# Minibinder variants against a phage tail E family protein

A helical phenylalanine, set between nearby methionines, marks the binding site on this phage tail E family protein. The starting binder is a helical design of 85 residues.

Target sequence, possibly a single domain: MKNKTVTLIQPLKRGETEINEIRLIKPNVNALKGLKMFDVMQMDVDAYCQLLPRITQPSLGKVEILNLDPIDFTALCSETIGFFVKTETNEETAEDMTAELQA

Starting binder: SNEALAMMILILQVSKIILVDLAGVPDKDAKKVVKMVMHNSKEETLKALKKALGLEDEDSDDEDKKFIYEQLEEVVEHFHKLMNQ

This is the structural model for those sequences.
Amino acid sequence: MKNKTVTLIQPLKRGETEINEIRLIKPNVNALKGLKMFDVMQMDVDAYCQLLPRITQPSLGKVEILNLDPIDFTALCSETIGFFVKTETNEETAEDMTAELQA
Amino acid sequence: SNEALAMMILILQVSKIILVDLAGVPDKDAKKVVKMVMHNSKEETLKALKKALGLEDEDSDDEDKKFIYEQLEEVVEHFHKLMNQ
Repeated sequence: MKNKTVTLIQPLKRGETEINEIRLIKPNVNALKGLKMFDVMQMDVDAYCQLLPRITQPSLGKVEILNLDPIDFTALCSETIGFFVKTETNEETAEDMTAELQA
Repeated sequence: SNEALAMMILILQVSKIILVDLAGVPDKDAKKVVKMVMHNSKEETLKALKKALGLEDEDSDDEDKKFIYEQLEEVVEHFHKLMNQ
């Protein structure tokens, strides 16, 4: 199982507990049901309010997500996208796509 | 426009990610599909994708493949709308 740990700049509080680290799990098809992959790749807030509860440990709630420090939200999104980023071939393909579309 | 071109490239990159990471398609074959999106009609492309995912029969019970097809259908339609202005 592919996973990463994200350390929050602004820890979350749940009663007496303080959460400093979030385990982020690579989304599978089931985690992405009801979502658009394009929105996930664009860091869409509504998409991540639905996705992050499914792929975080501890599971983040919608209210917690909406109140994240923007740096922490961006880090969670970027690391999620990083599960799908690439191979060298994606960058190569973008250059080839540009050439083919402009020809 | 440059904005439309950039969006079309992003759509094609997302299509490749869906094929490789969600559908398990080898990178070589995913590249061929992306070229098909660029050079063929929407109808031809969607038909080929349905065949490649094993969804030609409406009775398929593979919910993951149906979800993957729906993702690809949306991005292919978006690509062709941008291509045609």

All structures and outcomes here are computed, and none has been checked by experiment. Each step mutates the incumbent, the best design so far. Target residues are labelled as such, and all others belong to the binder.

## Step 1: V14→W, H39→E and E74→L

V14 in helix 1 sits against target M37, F38 and M41. H39 in helix 2 hydrogen-bonds to target E100, and E74 in helix 4 forms a salt bridge with target K36. The variant is predicted to bind far less strongly, so the starting design stays. No reliable complex emerges. Crowding by tryptophan, repulsion between glutamates and a lost charge pair could each contribute.

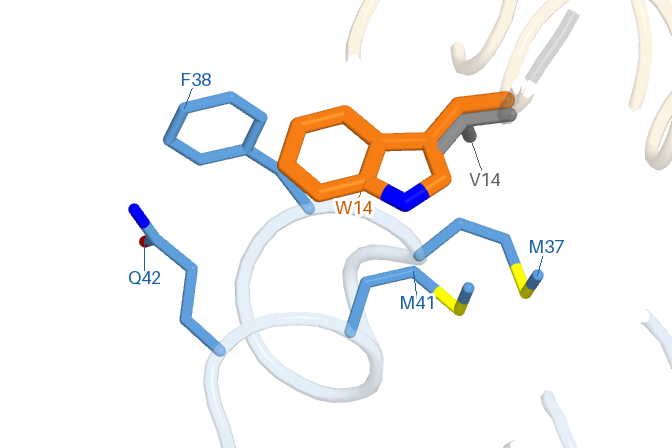
V14→W beside target M37, F38 and M41, with the old side chain gray, the new one orange and target residues blue. Dashes in these pictures mark polar contacts in a single prediction; the text goes by what most predictions agree on, which may be fewer bonds.

## Step 2: K16→H

K16 in helix 1 only grazes target T87, T89 and T93. Under this mutation, predicted affinity moves upward, and H16 is carried forward. The histidine makes no consistent contact, so the interface does not explain the gain.

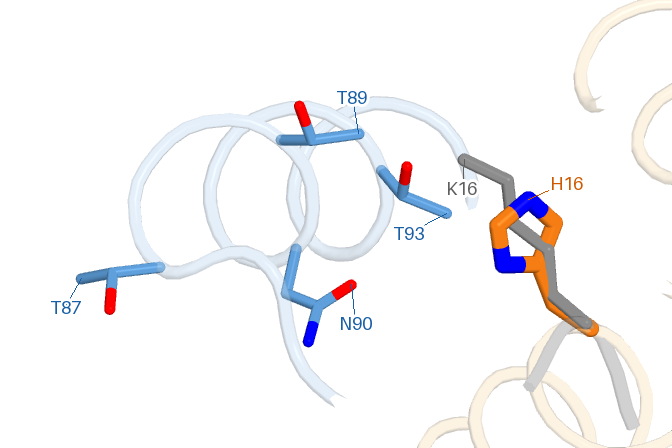
K16→H near target T87, T89, N90 and T93.

## Step 3: D21→W and V34→L

D21 in helix 1 pairs with target K26 and rests on target F84, while V34 in helix 2 brushes target M97. Versus the incumbent, this variant is predicted to be much the weaker binder and is dropped. Its placement is uncertain, possibly because tryptophan replaces a salt bridge with bulk, although L34 may share responsibility.

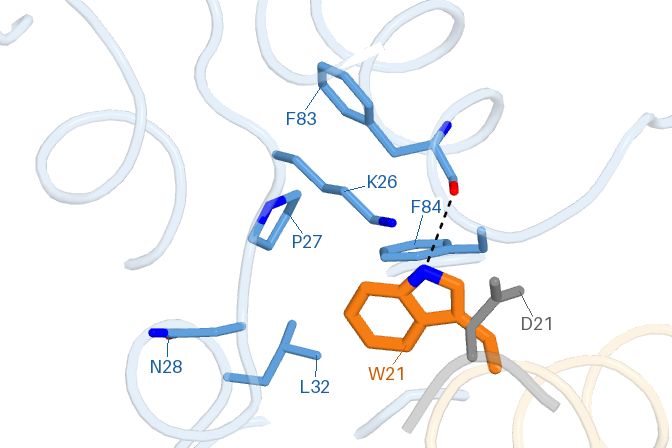
D21→W near target K26, F83 and F84.

## Step 4: L12→W and D64→W

L12 in helix 1 contacts target M97 and L101. D64 in helix 4 touches target V29 and pairs with target K33. The variant is expected to bind far less strongly and is set aside. W12 now meets target A94 and M97, W64 lacks the salt bridge, and L5 leaves target L101 and Q102. Target F38 trades M7 for E74 and V75, suggesting that the large rings shift the binder.

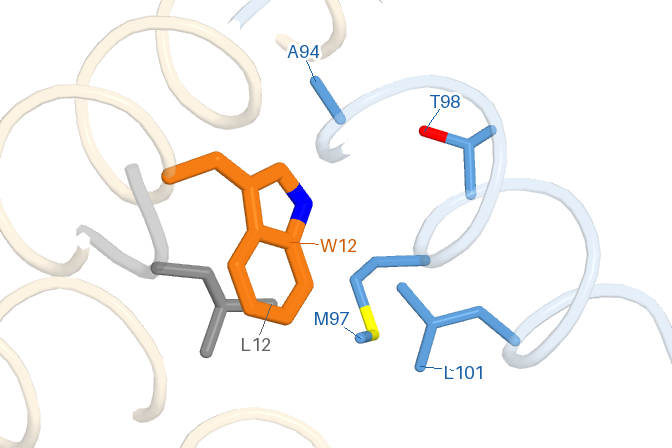
L12→W near target A94, M97 and L101.

## Step 5: L5→I, V14→I and M38→K

L5, early in helix 1, lies against target L101 and Q102, and V14 against target M37, F38 and M41. M38 in helix 2 touches target E100 and L101. Modelled affinity moves downward, and the incumbent stays. I14 keeps the same partners, but I5 loses target Q102, K38 moves to target M97, and F79 leaves target L101. Thinner hydrophobic cover on that leucine may explain the decline.

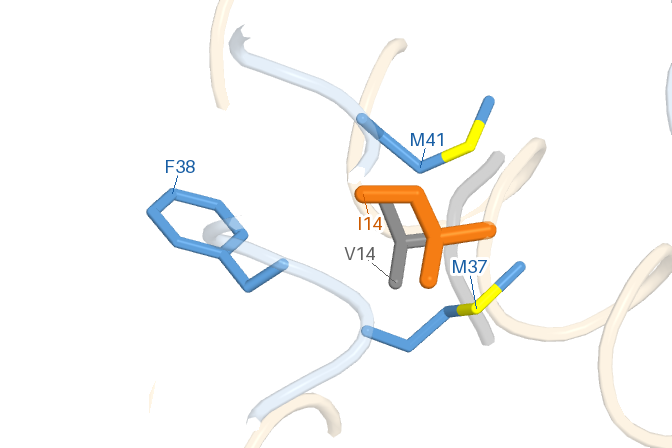
V14→I beside target M37, F38 and M41.

## Step 6: L5→Q, Q13→E and D21→L

Along helix 1, L5 contacts target L101 and Q102, Q13 target M97, and D21 target K26 and F84. The variant is predicted to be a far weaker binder than the incumbent, which remains. No dependable arrangement is found. Losing the D21 charge is again a candidate cause, alongside greater polarity at positions 5 and 13.

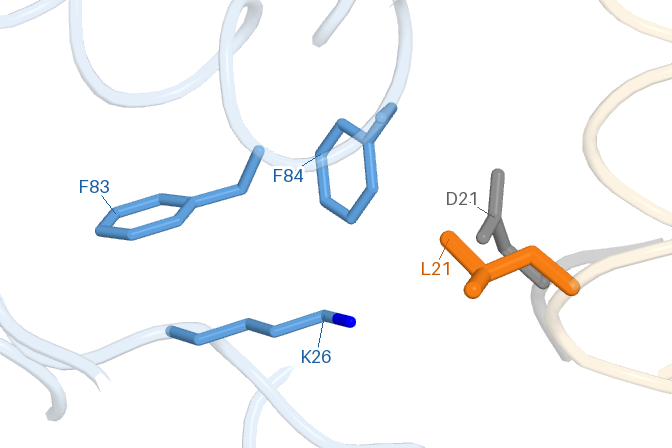
D21→L near target K26, F83 and F84.

## Step 7: L10→K, I18→T and F67→W

In helix 1, L10 touches target F38 and Q42, and I18 target M37. F67 in helix 4 lies on target V29, L32 and K33. The variant is predicted to bind more strongly, and all three mutations are kept. K10 leans on target M41, T18 makes only glancing contact, and V14 moves from target F38 to target F84. W67 retains the same partners and may cover them more fully, but its effect is not isolated.

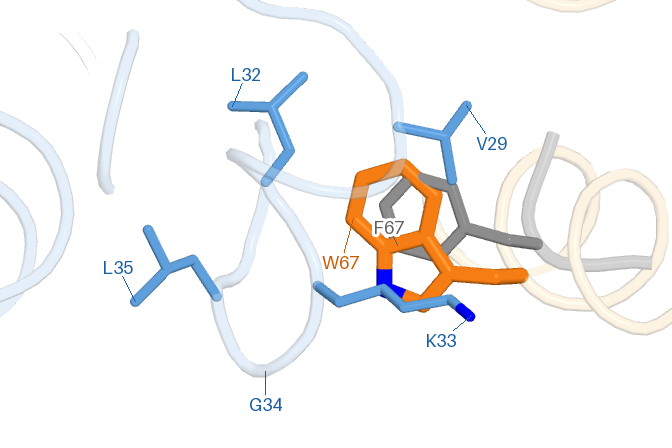
F67→W beside target V29, L32 and K33.

## Step 8: L5→A, D21→L and E74→K

L5 contacts target L101 and Q102, while D21 and E74 form salt bridges with target K26 and K36, respectively. Computed affinity moves sharply downward, leaving the incumbent in place. The variant has no well-defined binding mode. Plausibly, alanine reaches too little of the target, both bridges disappear, and K74 faces a like charge.

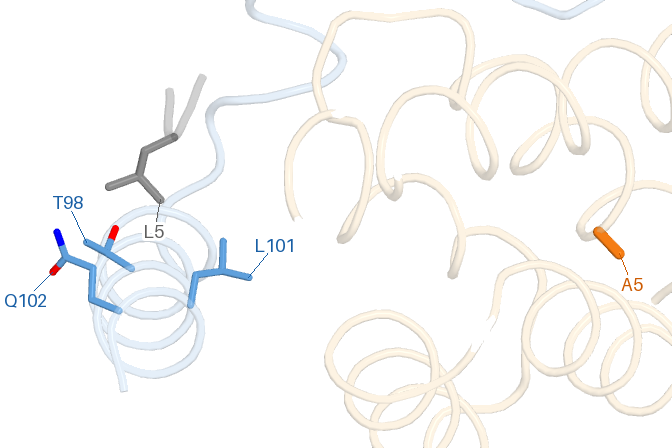
L5→A, overlaid on the earlier design's pose, near target T98, L101 and Q102.

## Step 9: H16→K

H16, here returned to lysine, lightly touches target N90. Versus the incumbent, the variant is expected to be the weaker binder, so histidine stays. K16 finds no stable partner, and K35 loses its salt bridge with target E100. The result agrees with step 2, although the mechanism remains unclear and may be indirect.

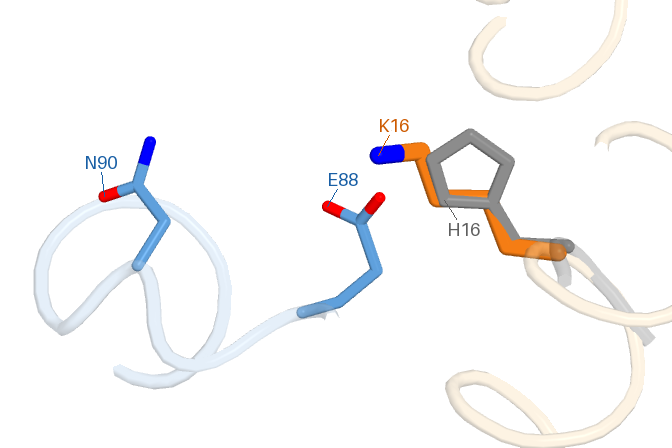
H16→K near target E88 and N90.

## Step 10: Q13→P and V75→L

Q13 now rests on target V85, and V75 in helix 4 on target F38. The variant is predicted to bind far less strongly and is discarded. It cannot be placed reliably. Proline is the likelier cause, since it lacks the backbone hydrogen that the middle of a helix needs.

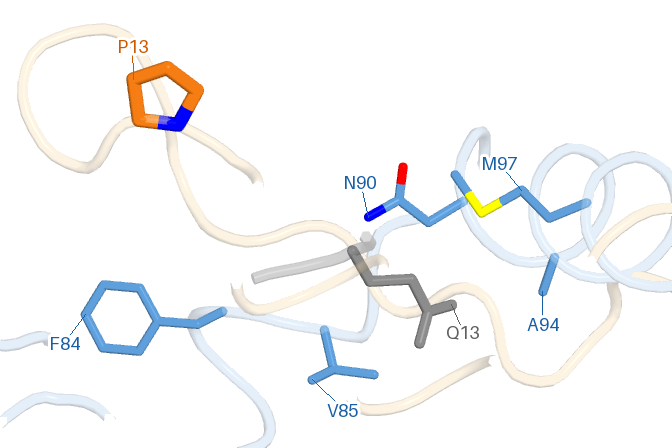
Q13→P, overlaid on the earlier design's pose, near target F84, V85 and N90.

## Step 11: Q13→K and K35→Y

Q13 touches target V85, and K35 in helix 2 pairs with target E100. Under these mutations, predicted affinity falls steeply, and the incumbent holds. No trustworthy complex results. A charge may be poorly tolerated at position 13, and tyrosine cannot maintain the salt bridge, but the effects are not separated.

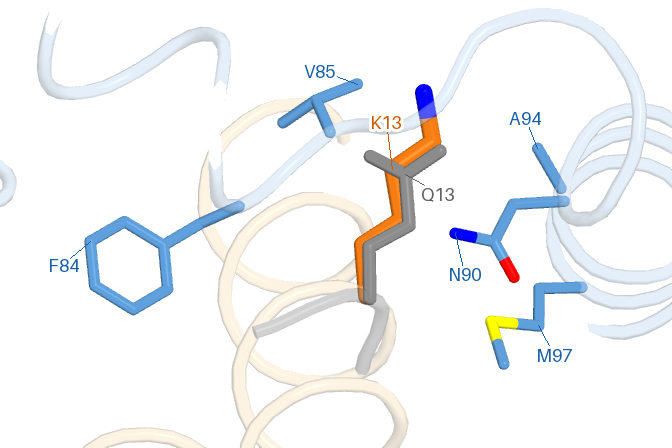
Q13→K near target V85, N90 and M97.

## Step 12: K35→Q and V75→L

K35 bridges to target E100, and V75 contacts target F38. This variant is modelled as the stronger binder and becomes the incumbent. Q35 only skims target E100, while L75 reaches both target F38 and M41. The added hydrophobic contact plausibly outweighs the lost bridge. Since both L75 and that loss are tolerated here, suspicion in steps 10 and 11 falls on position 13.

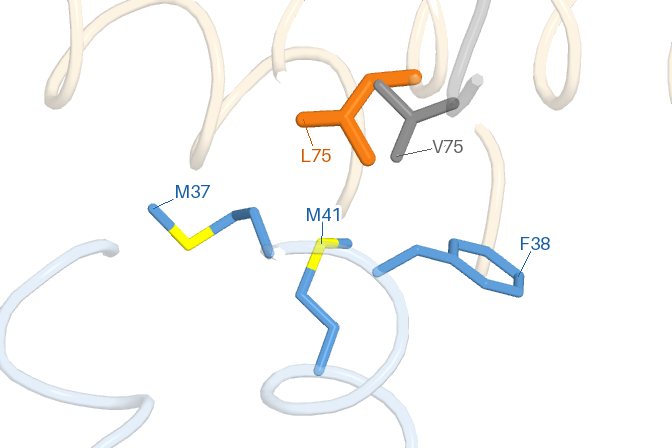
V75→L beside target M37, F38 and M41.

## Step 13: I9→V and H78→Q

I9 in helix 1 meets target A94, M97 and T98, and H78 in helix 4 meets target F38. The variant is predicted to bind about as strongly, and the incumbent is retained. Both new residues keep the same partners, suggesting that these positions accept modest changes.

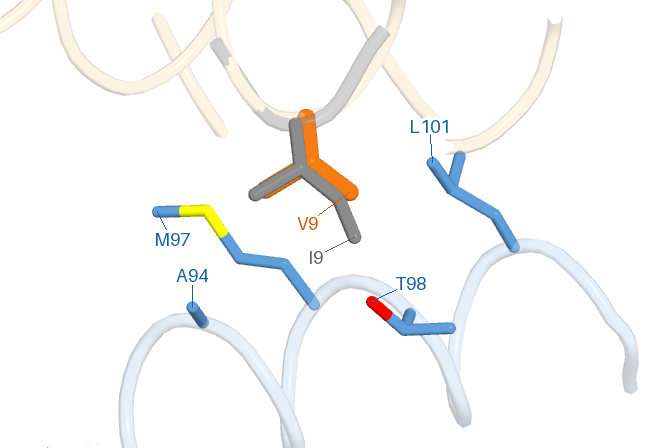
I9→V near target A94, M97 and T98.

## Step 14: M7→S and V14→A

M7 in helix 1 grazes target F38, M41 and Q42, while V14 nestles among target M37, M41 and F84. Computed affinity moves far downward, and neither mutation is kept. S7 has no lasting contact. A14 retains target M41 and gains a backbone hydrogen bond with target F84, but loses target M37, and K10 and L22 also shed contacts. The smaller side chains probably leave this hydrophobic patch underfilled.

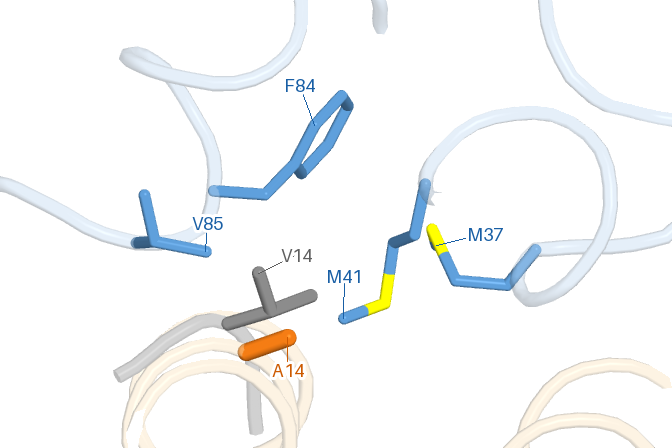
V14→A beside target M37, M41 and F84.

## Step 15: K10→R and W67→H

K10 lies along target M41, and W67 covers target V29, L32 and K33. Versus the incumbent, the variant is predicted to be a much weaker binder and is dropped. R10 makes only marginal contact. H67 keeps its partners and hydrogen-bonds to the backbone of target L32, yet the D64 and E74 salt bridges vanish. A smaller, more polar ring may seat helix 4 less well, though arginine could also contribute.

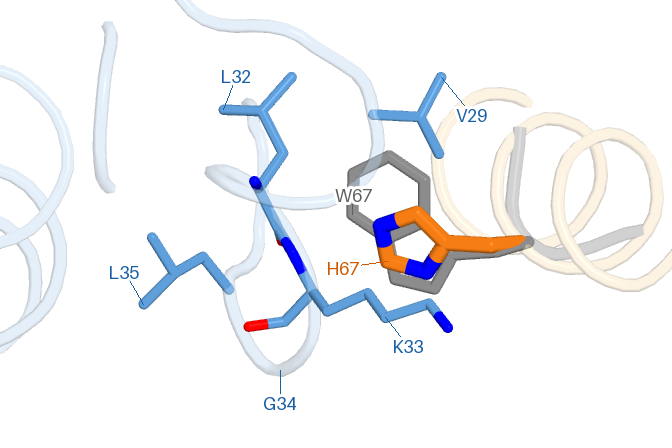
W67→H beside target V29, L32 and K33.

## Step 16: I17→S and Q35→K

I17 in helix 1 contacts target F84 and N90, and Q35 scarcely reaches target E100. The variant is expected to bind more strongly, and both mutations are kept. S17 still touches target F84 and hydrogen-bonds to its backbone and to target N90, while K35 restores the salt bridge with target E100. A small hydroxyl side chain appears to suit this polar spot, but either mutation could drive the gain.

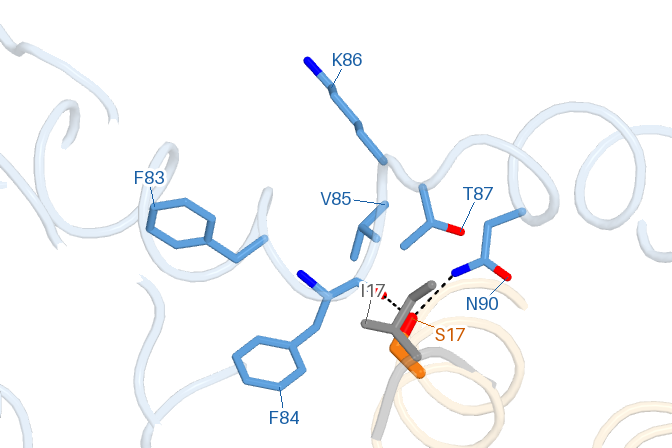
I17→S near target F84, V85 and N90.

## The best design and what the target favors

The step 16 variant ranks highest, with predicted binding far better than the start. It carries L10→K, K16→H, I17→S, I18→T, F67→W and V75→L.

Final binder: SNEALAMMIKILQVSHSTLVDLAGVPDKDAKKVVKMVMHNSKEETLKALKKALGLEDEDSDDEDKKWIYEQLEELVEHFHKLMNQ

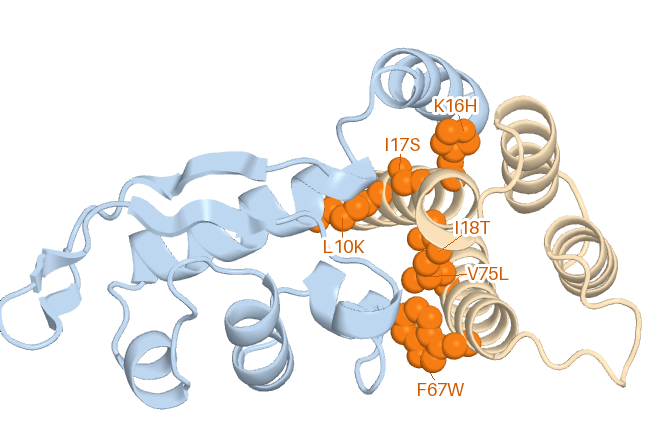
The final complex, with the target pale blue, the binder pale orange and side chains that differ from the start as orange spheres.

The predictions favor medium-sized hydrophobic residues at the center, with V14 and L75 together covering target M37, F38, M41 and F84. On the flanks, they favor a large aromatic at position 67 against target V29, L32 and K33, and nonpolar side chains at 5, 9, 12 and 38 along target M97 to Q102.

Around these patches, the preferred design matches charges: D21, D64 and E74 face target K26, K33 and K36, respectively, and the more dispensable K35 faces target E100. Polar Q13, H16 and S17 gather around target N90. Only the preference for histidine over lysine at 16 is tested alone, and the rest are inferred from contacts and combined mutations.

The predictions disfavor variants with tryptophan at 12 or 14, alanine at 14, histidine at 67, proline or a charge at 13, or loss of the acids that face the target's lysines.